# Side-chain substitutions in a nanobody against an anti-sigma factor antagonist

Target, an anti-sigma factor antagonist from Verrucomicrobiota: MQITKSEQGSWVVLTLVGKLDNTGAAELEAALLPLLTGGSVVLDFTEIEYVASSGFRALMVGLKQQTANQGRFVLAAMSEPVRRFFDIAGLGRVFKIVNTVQSVVDGGV

Starting nanobody, numbered sequentially along the chain: QVQLQESGGGLVQPGGSLRLSCAASGRIPSGYLISWFRQAPGKEREFVATADEGAEFAFYADSVQGRFTVSRDNAKNTVYLQMNSLKPEDTAVYYCAIISLNRHGVITGYWGQGTQVTVSS

Predicted structure:
């Protein structure tokens, strides 16, 4: 999985490309660790076609740490199959999920 | 093929504790999430908790945060929901679910039959 960091306003944007499988989850967790400081982090799922349930761990670590630091942790631009999985599993009640990165940056969240 | 059975429900006084079990049989696909839901009479099914496959990380609905804990016994292929400081509002049928997404975008979910929890003096 390829991970690109950028900044838009006060938000750190991580753009994810590929599969969030076991290997991708480890890579994401490593990339997230220095960013989980109580700021604002949004993950861009535009180029993610697949999320293995084993990949969920990195997202839960990110949410847990940002919540503890009173930071923001948002997931954006999920494909329809990925979004359905989150909704059915109840994860829409756990994570803040939005349709676009821009909606977060414009102060929607 | 996957069958889930909840147990451990019952009648308990407010402030009491219960431990629900979710036992799985059959072949369970790897890479799943464990979710707990509850449904009180006349209400919609409500999210309670979700955890990764190993139950090392879990998240809870605000209404149960700090009172409920998910854990797992891999030797018995059993997931637990420890419920402490129970309140009358926790009265419901509790369901466990195993939910996965495969590489083809197909979502598979297995649900148990539920176990009744009643919190009353």
């Amino acid at each position: 999985m390829q991970i690109t960091k950028s900044e838009q306003g006060s938000w750190v944007v991580l753009t994810l490309v590929g599969k969030l499988d076991n290997t991708g989850a480890a890579e994401l967790e490593a990339a997230l660790l220095p960013l989980l400081t109580g700021g604002s982090v949004v993950l861009d799922f535009t180029e993610i076609e697949y999320v293995a349930s084993s990949g969920f761990r990195a997202l839960m670590v990110g949410l847990k740490q940002q919540t503890a630091n009173q930071g923001r942790f948002v997931l954006a631009a999920m494909s329809e199959p990925v979004r359905r999985f989150f909704d059915i599993a109840g994860l829409g009640r756990v994570f803040k999920i939005v349709n676009t990165v821009q909606s977060v940056v414009d102060g929607g969240v | 093929q996957v069958q889930l059975q909840e147990s451990g429900g019952g009648l308990v006084q407010p402030g009491g504790s219960l431990r629900l079990s979710c036992a799985a049989s059959g072949r369970i696909p790897s890479g799943y999430l464990i979710s707990w839901f509850r449904q009180a009479p006349g209400k919609e099914r409500e999210f309670v908790a979700t955890a990764d496959e190993g139950a090392e990380f879990a998240f809870y609905a605000d209404s149960v945060q700090g009172r409920f804990t998910v854990s797992r016994d891999n030797a018995k292929n059993t997931v637990y929901l420890q419920m402490n400081s129970l309140k009358p509002e926790d009265t419901a049928v509790y369901y466990c679910a195993i939910i996965s997404l495969n590489r083809h975008g197909v979502i598979t979910g297995y649900w148990g039959q539920g176990t009744q929890v009643t919190v009353s003096s």

All structures and binding effects described here were predicted, not measured.

## R103V

The CDR3 mutant R103V ranked level with the starting design, which remained the running best. Valine lay against target Y50 as arginine had, suggesting that this contact needed neither length nor charge. New hydrogen bonds from binder T50 to the target A89 backbone and from the binder L101 backbone to target Y50 brought no net gain.

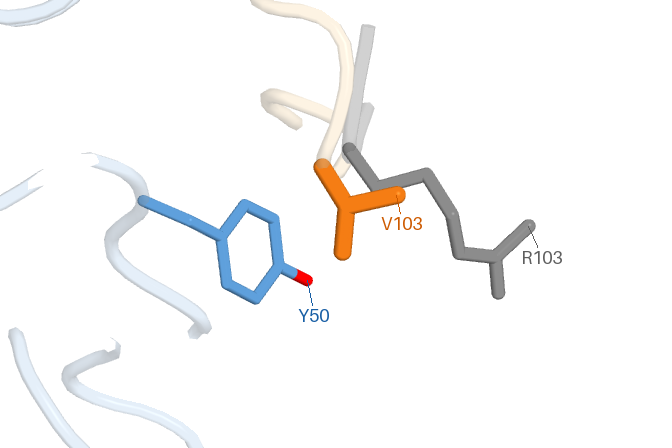
R103V beside target Y50, with the old side chain gray, the new one orange and target residues blue. In every panel, a dashed line is a polar contact in that particular model; a bond that most other predictions lack is treated as absent in the text.

## Y32P, L33Y, S100D and L101K

Combining Y32P and L33Y in CDR1 with S100D and L101K in CDR3 ranked far lower, and no reliable complex was predicted. Binder L33 had rested against target S53, F56, F85 and L91, and L101 against target V82 and F85, whereas Y32 and S100 were peripheral. Extra bulk or charge on this largely nonpolar surface may have been responsible, but the effects could not be separated.

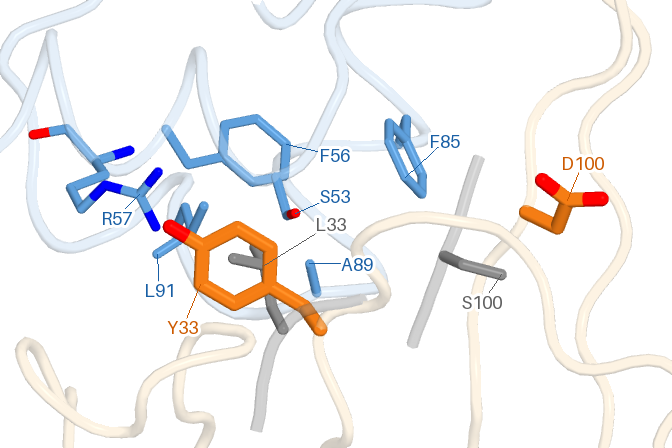
L33Y and S100D with target S53, F56, R57, F85, A89 and L91.

## F59N, I99T, L101S and G105S

The mutant carrying F59N in CDR2 and I99T, L101S and G105S in CDR3 ranked far below the running best. Its placement on the target was uncertain. Three substitutions put small polar groups where hydrophobic ones had been: binder F59 had covered target M60, L63, K64 and V94, while I99 and L101 had shared target F85. Lost nonpolar burial was a plausible cause.

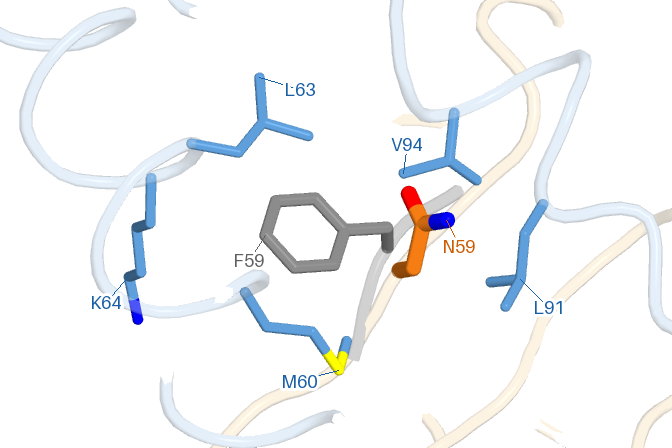
F59N, overlaid on the earlier design's pose, with target M60, L63, K64, L91 and V94.

## A51L and A58G

Together, the CDR2 substitutions A51L and A58G ranked far lower and gave no dependable binding geometry. Neither alanine had consistently touched the target, so contacts did not explain the result. Added bulk at one site or flexibility at the other may have disturbed the loop.

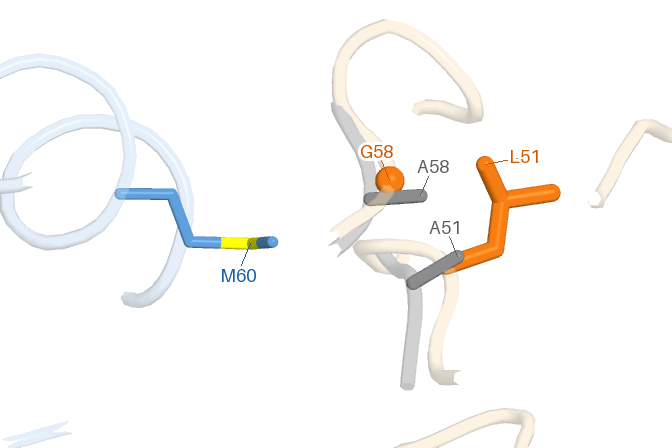
A51L and A58G, overlaid on the earlier design's pose, with target M60.

## S35D and L101F

With S35D in CDR1 and L101F in CDR3, the nanobody again ranked far lower. It could not be docked with confidence. Binder S35 had hydrogen-bonded to the target A89 backbone, and a charged aspartate cannot normally donate to a backbone carbonyl. The rigid phenylalanine might also have fitted poorly against target V82 and F85.

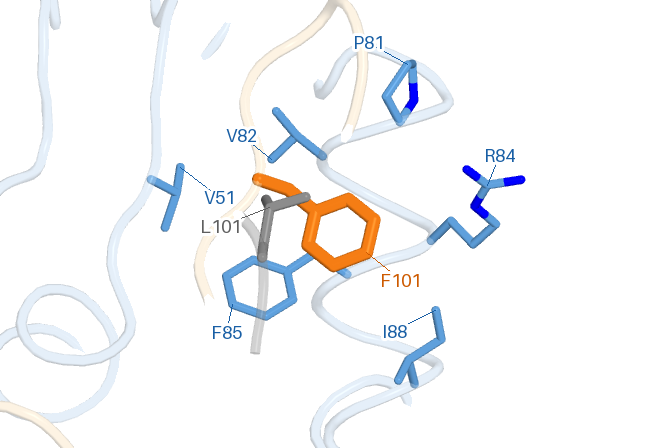
L101F with target V51, P81, V82, R84, F85 and I88.

## A51W and D52Y

The CDR2 pair A51W and D52Y ranked below the running best, still the starting design. Binder A51 had made no stable contact, and D52 had only grazed target R57. The modelled complex was too uncertain to show new contacts, although two large aromatics could have crowded the loop.

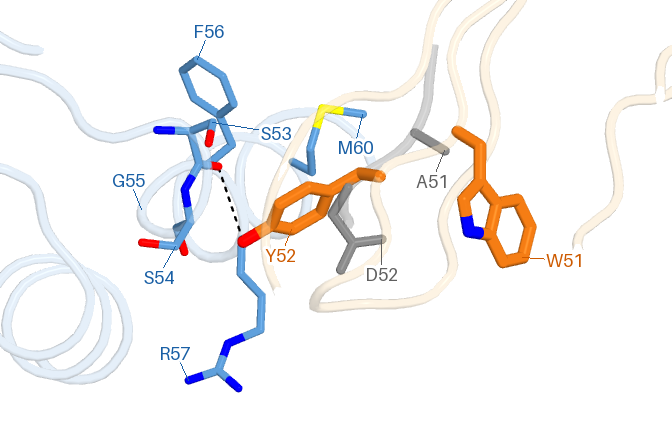
A51W and D52Y with target S53, F56, R57 and M60.

## F59L

F59L in CDR2 ranked higher and became the running best. Leucine kept the phenylalanine's contacts with target M60, L63, K64 and V94 and added F95. Binder T50 also gained a hydrogen bond to the target A89 backbone, and binder D52 settled against target R57. A smaller side chain that remained hydrophobic apparently let CDR2 sit more closely on these helices.

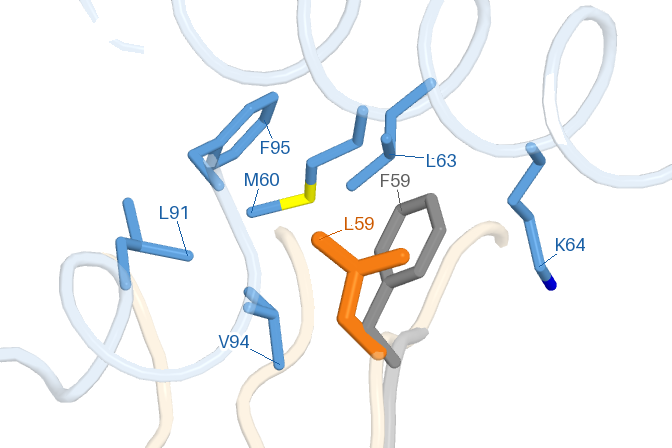
F59L with target M60, L63, K64, L91, V94 and F95.

## Y32R

Introducing Y32R into CDR1 ranked lower than the F59L design. Both side chains merely brushed target S53, but binder L33 lost its contact with target L91, and binder L59 with target K64. The cost therefore seemed indirect, perhaps because tyrosine had supported the loop's shape.

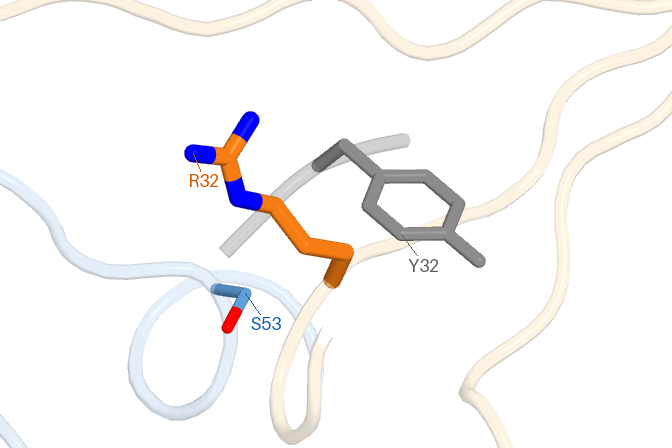
Y32R near target S53.

## I99V and I107V

The CDR3 mutant with I99V and I107V ranked higher, and both substitutions were carried forward. Binder V99 retained contacts with target F85, I88 and A89, while V107 kept target R84 and F85 but released I88. Binder L33 also parted from target L91, and framework F47 from target R93. These losses did not explain the improvement, though shorter branched side chains may have eased crowding against the target helix.

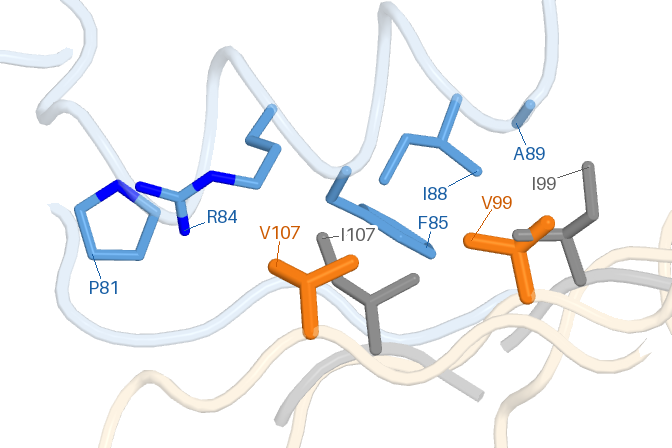
I99V and I107V with target P81, R84, F85, I88 and A89.

## A55G and V106G

A lower rank followed A55G in CDR2 and V106G in CDR3. Neither position engaged the target consistently, before or after. Binder L33 gained target A89, but binder F57 lost target V61 and binder L59 lost target V94. Glycine increases backbone freedom, so the loops may have held their contacting residues less firmly.

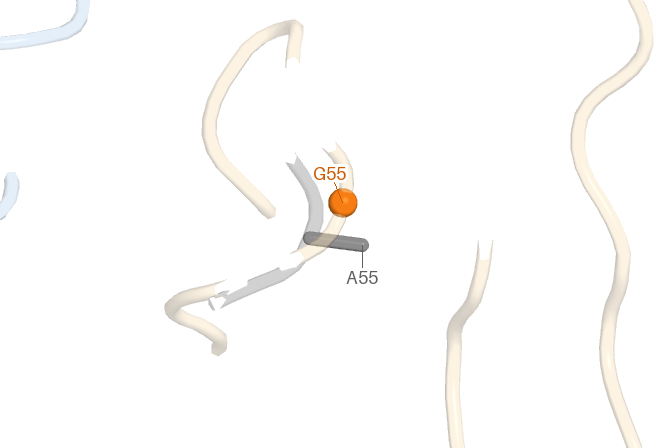
A55G, with no target residue near enough to be shown.

## S100E, L101I, N102I and R103S

Four consecutive CDR3 substitutions, S100E, L101I, N102I and R103S, ranked far lower. No trustworthy arrangement of the two chains emerged. In the running best, binder L101 lay across target P81, V82 and F85, and R103 met target Y50 while sitting near the like-charged target K19. Any relief of that repulsion was evidently outweighed, possibly because two adjacent β-branched residues reshaped the loop.

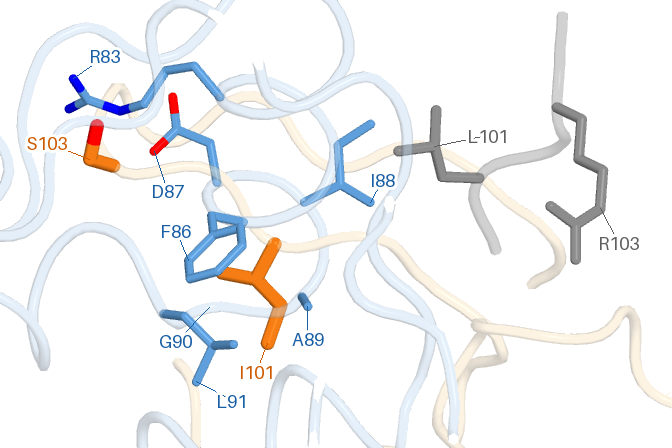
L101I and R103S, overlaid on the earlier design's pose, with target F86, D87, I88, A89 and L91.

## S30D, S100M, L101M and G105R

S30D in CDR1, combined with S100M, L101M and G105R in CDR3, ranked higher and supplied the new running best. Binder G105 had scarcely reached target P81, whereas R105 lay against target E49 and P81 and hydrogen-bonded to target S79 and the E49 backbone. Binder M101 kept leucine's contacts with target P81, V82 and F85 and added both packing and a backbone hydrogen bond with target Y50.

Binder D30 stayed clear of the target, and M100, like serine, only skimmed target F85. Elsewhere, binder S35 gained packing against target A89 and binder F57 lost target V61. Flexible methionine and long, hydrogen-donating arginine plausibly extended the interface onto the target's loops, although no substitution was tested alone.

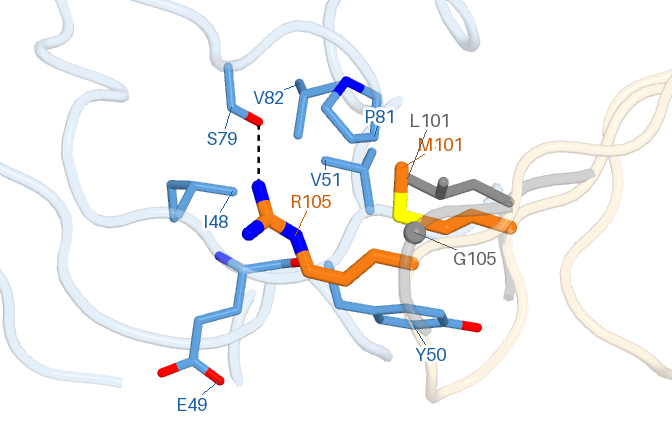
L101M and G105R with target E49, Y50, S79, P81 and V82.

## T50I

The CDR2 substitution T50I ranked lower. Isoleucine retained threonine's packing against target F56 and L91 and touched A89, but lacked the hydroxyl that had bonded to the A89 backbone. The backbone hydrogen bond between binder G31 and target S53 also disappeared, as did the packing of binder S35 against target A89 and of binder L59 against target F95. The polar anchor appeared more valuable than additional hydrophobic surface.

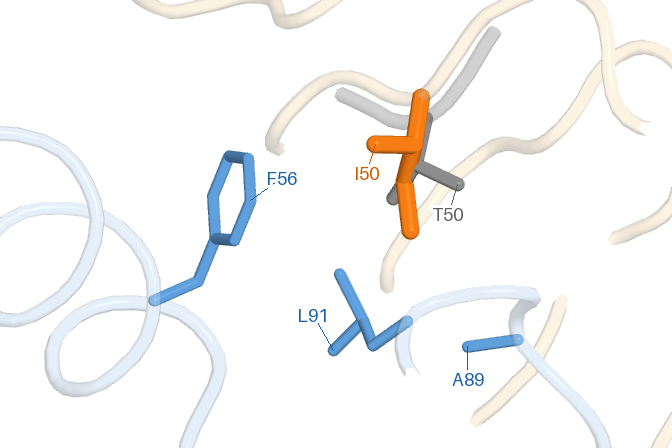
T50I with target F56, A89 and L91.

## Y32R in the updated background

Made in the current running best, Y32R ranked far lower. Position 32 again had only marginal contact with target S53. This time binder T50 and L59 both lost target F56, and binder S35 lost its packing against target A89. Disruption at a distance in two backgrounds suggested a structural role for the tyrosine.

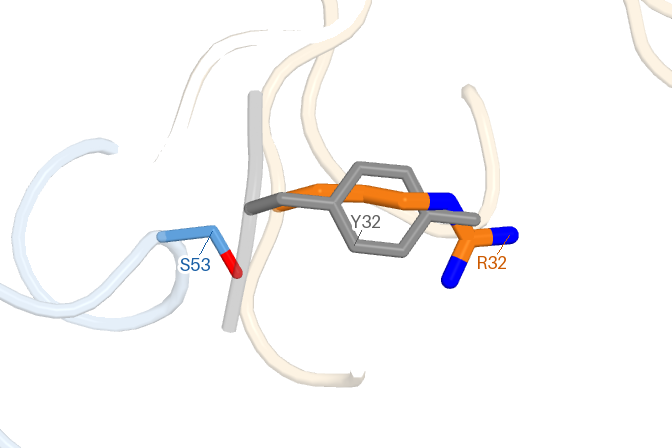
Y32R in the updated background, near target S53.

## E53Q, V99I, M100R and N102G

The mutant joining E53Q in CDR2 to V99I, M100R and N102G in CDR3 ranked beneath the running best. Glutamine lost the hydrogen bond that binder E53 had made to target S53, although the binder Y32 backbone formed another. Binder I99 contacted the same residues as valine, and positions 100 and 102 stayed peripheral. Packing of binder S35 against target A89 and of binder V107 against target P81 was lost. A weaker hydrogen-bond acceptor or renewed crowding could each have contributed.

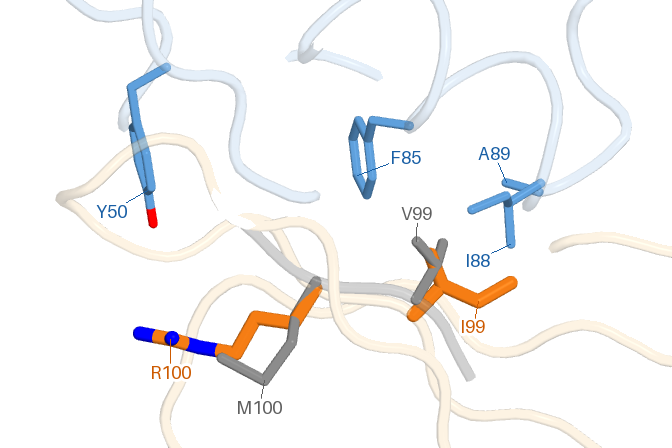
V99I and M100R with target Y50, F85, I88 and A89.

## S35M and R105P

S35M in CDR1 with R105P in CDR3 ranked lower and was not retained. Methionine lay against target I88 and A89 but gave up serine's backbone-directed hydrogen bond. Proline kept only target P81, abandoning E49 and S79. Binder M101 and V107 gained nonpolar contacts, while framework F37 and F47 and binder T50 each lost one. Removing hydrogen bonds at both sites probably outweighed the new packing.

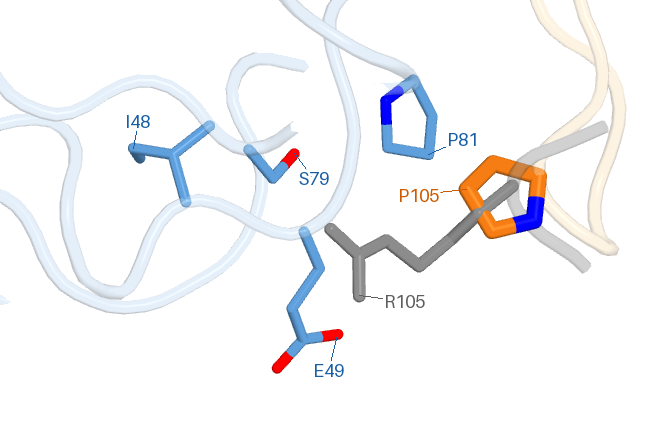
R105P with target I48, E49, S79 and P81.

## The final design and what the target favors

The best design overall carried S30D, F59L, I99V, S100M, L101M, G105R and I107V. It ranked far higher than the starting nanobody, with a confidently predicted interface.

Final sequence: QVQLQESGGGLVQPGGSLRLSCAASGRIPDGYLISWFRQAPGKEREFVATADEGAEFALYADSVQGRFTVSRDNAKNTVYLQMNSLKPEDTAVYYCAIVMMNRHRVVTGYWGQGTQVTVSS

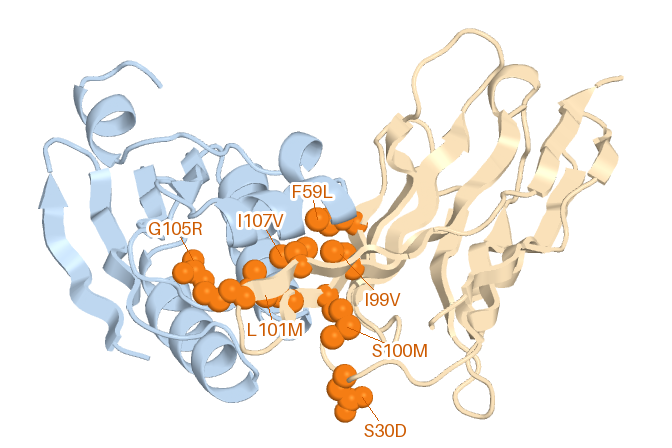
The final complex, with the target pale blue, the binder pale orange and side chains that differ from the start as orange spheres.

The predictions favored moderately sized hydrophobic side chains over the target's helices. Binder L33, V99, M101 and V107 surrounded target F85, binder L59 covered target F56, M60, K64 and F95, and binder F57 met target R57 and M60. Framework F37 and F47 closed over target G90. Leucine was preferred to phenylalanine at 59, and valines at 99 and 107 were favored as a pair.

Polar groups were favored where the target offered hydrogen bonds: small hydroxyls at binder 35 and 50 for target A89, binder E53 and the G31 backbone for target S53, and a long donor at binder 105 for target E49 and S79. The predictions argued against replacing these anchors with nonpolar groups or placing arginine at binder 32. Less certainly, because the substitutions came in groups, they also disfavored polar residues at the hydrophobic contacts, bulk at binder 51 and additional glycines in the loops.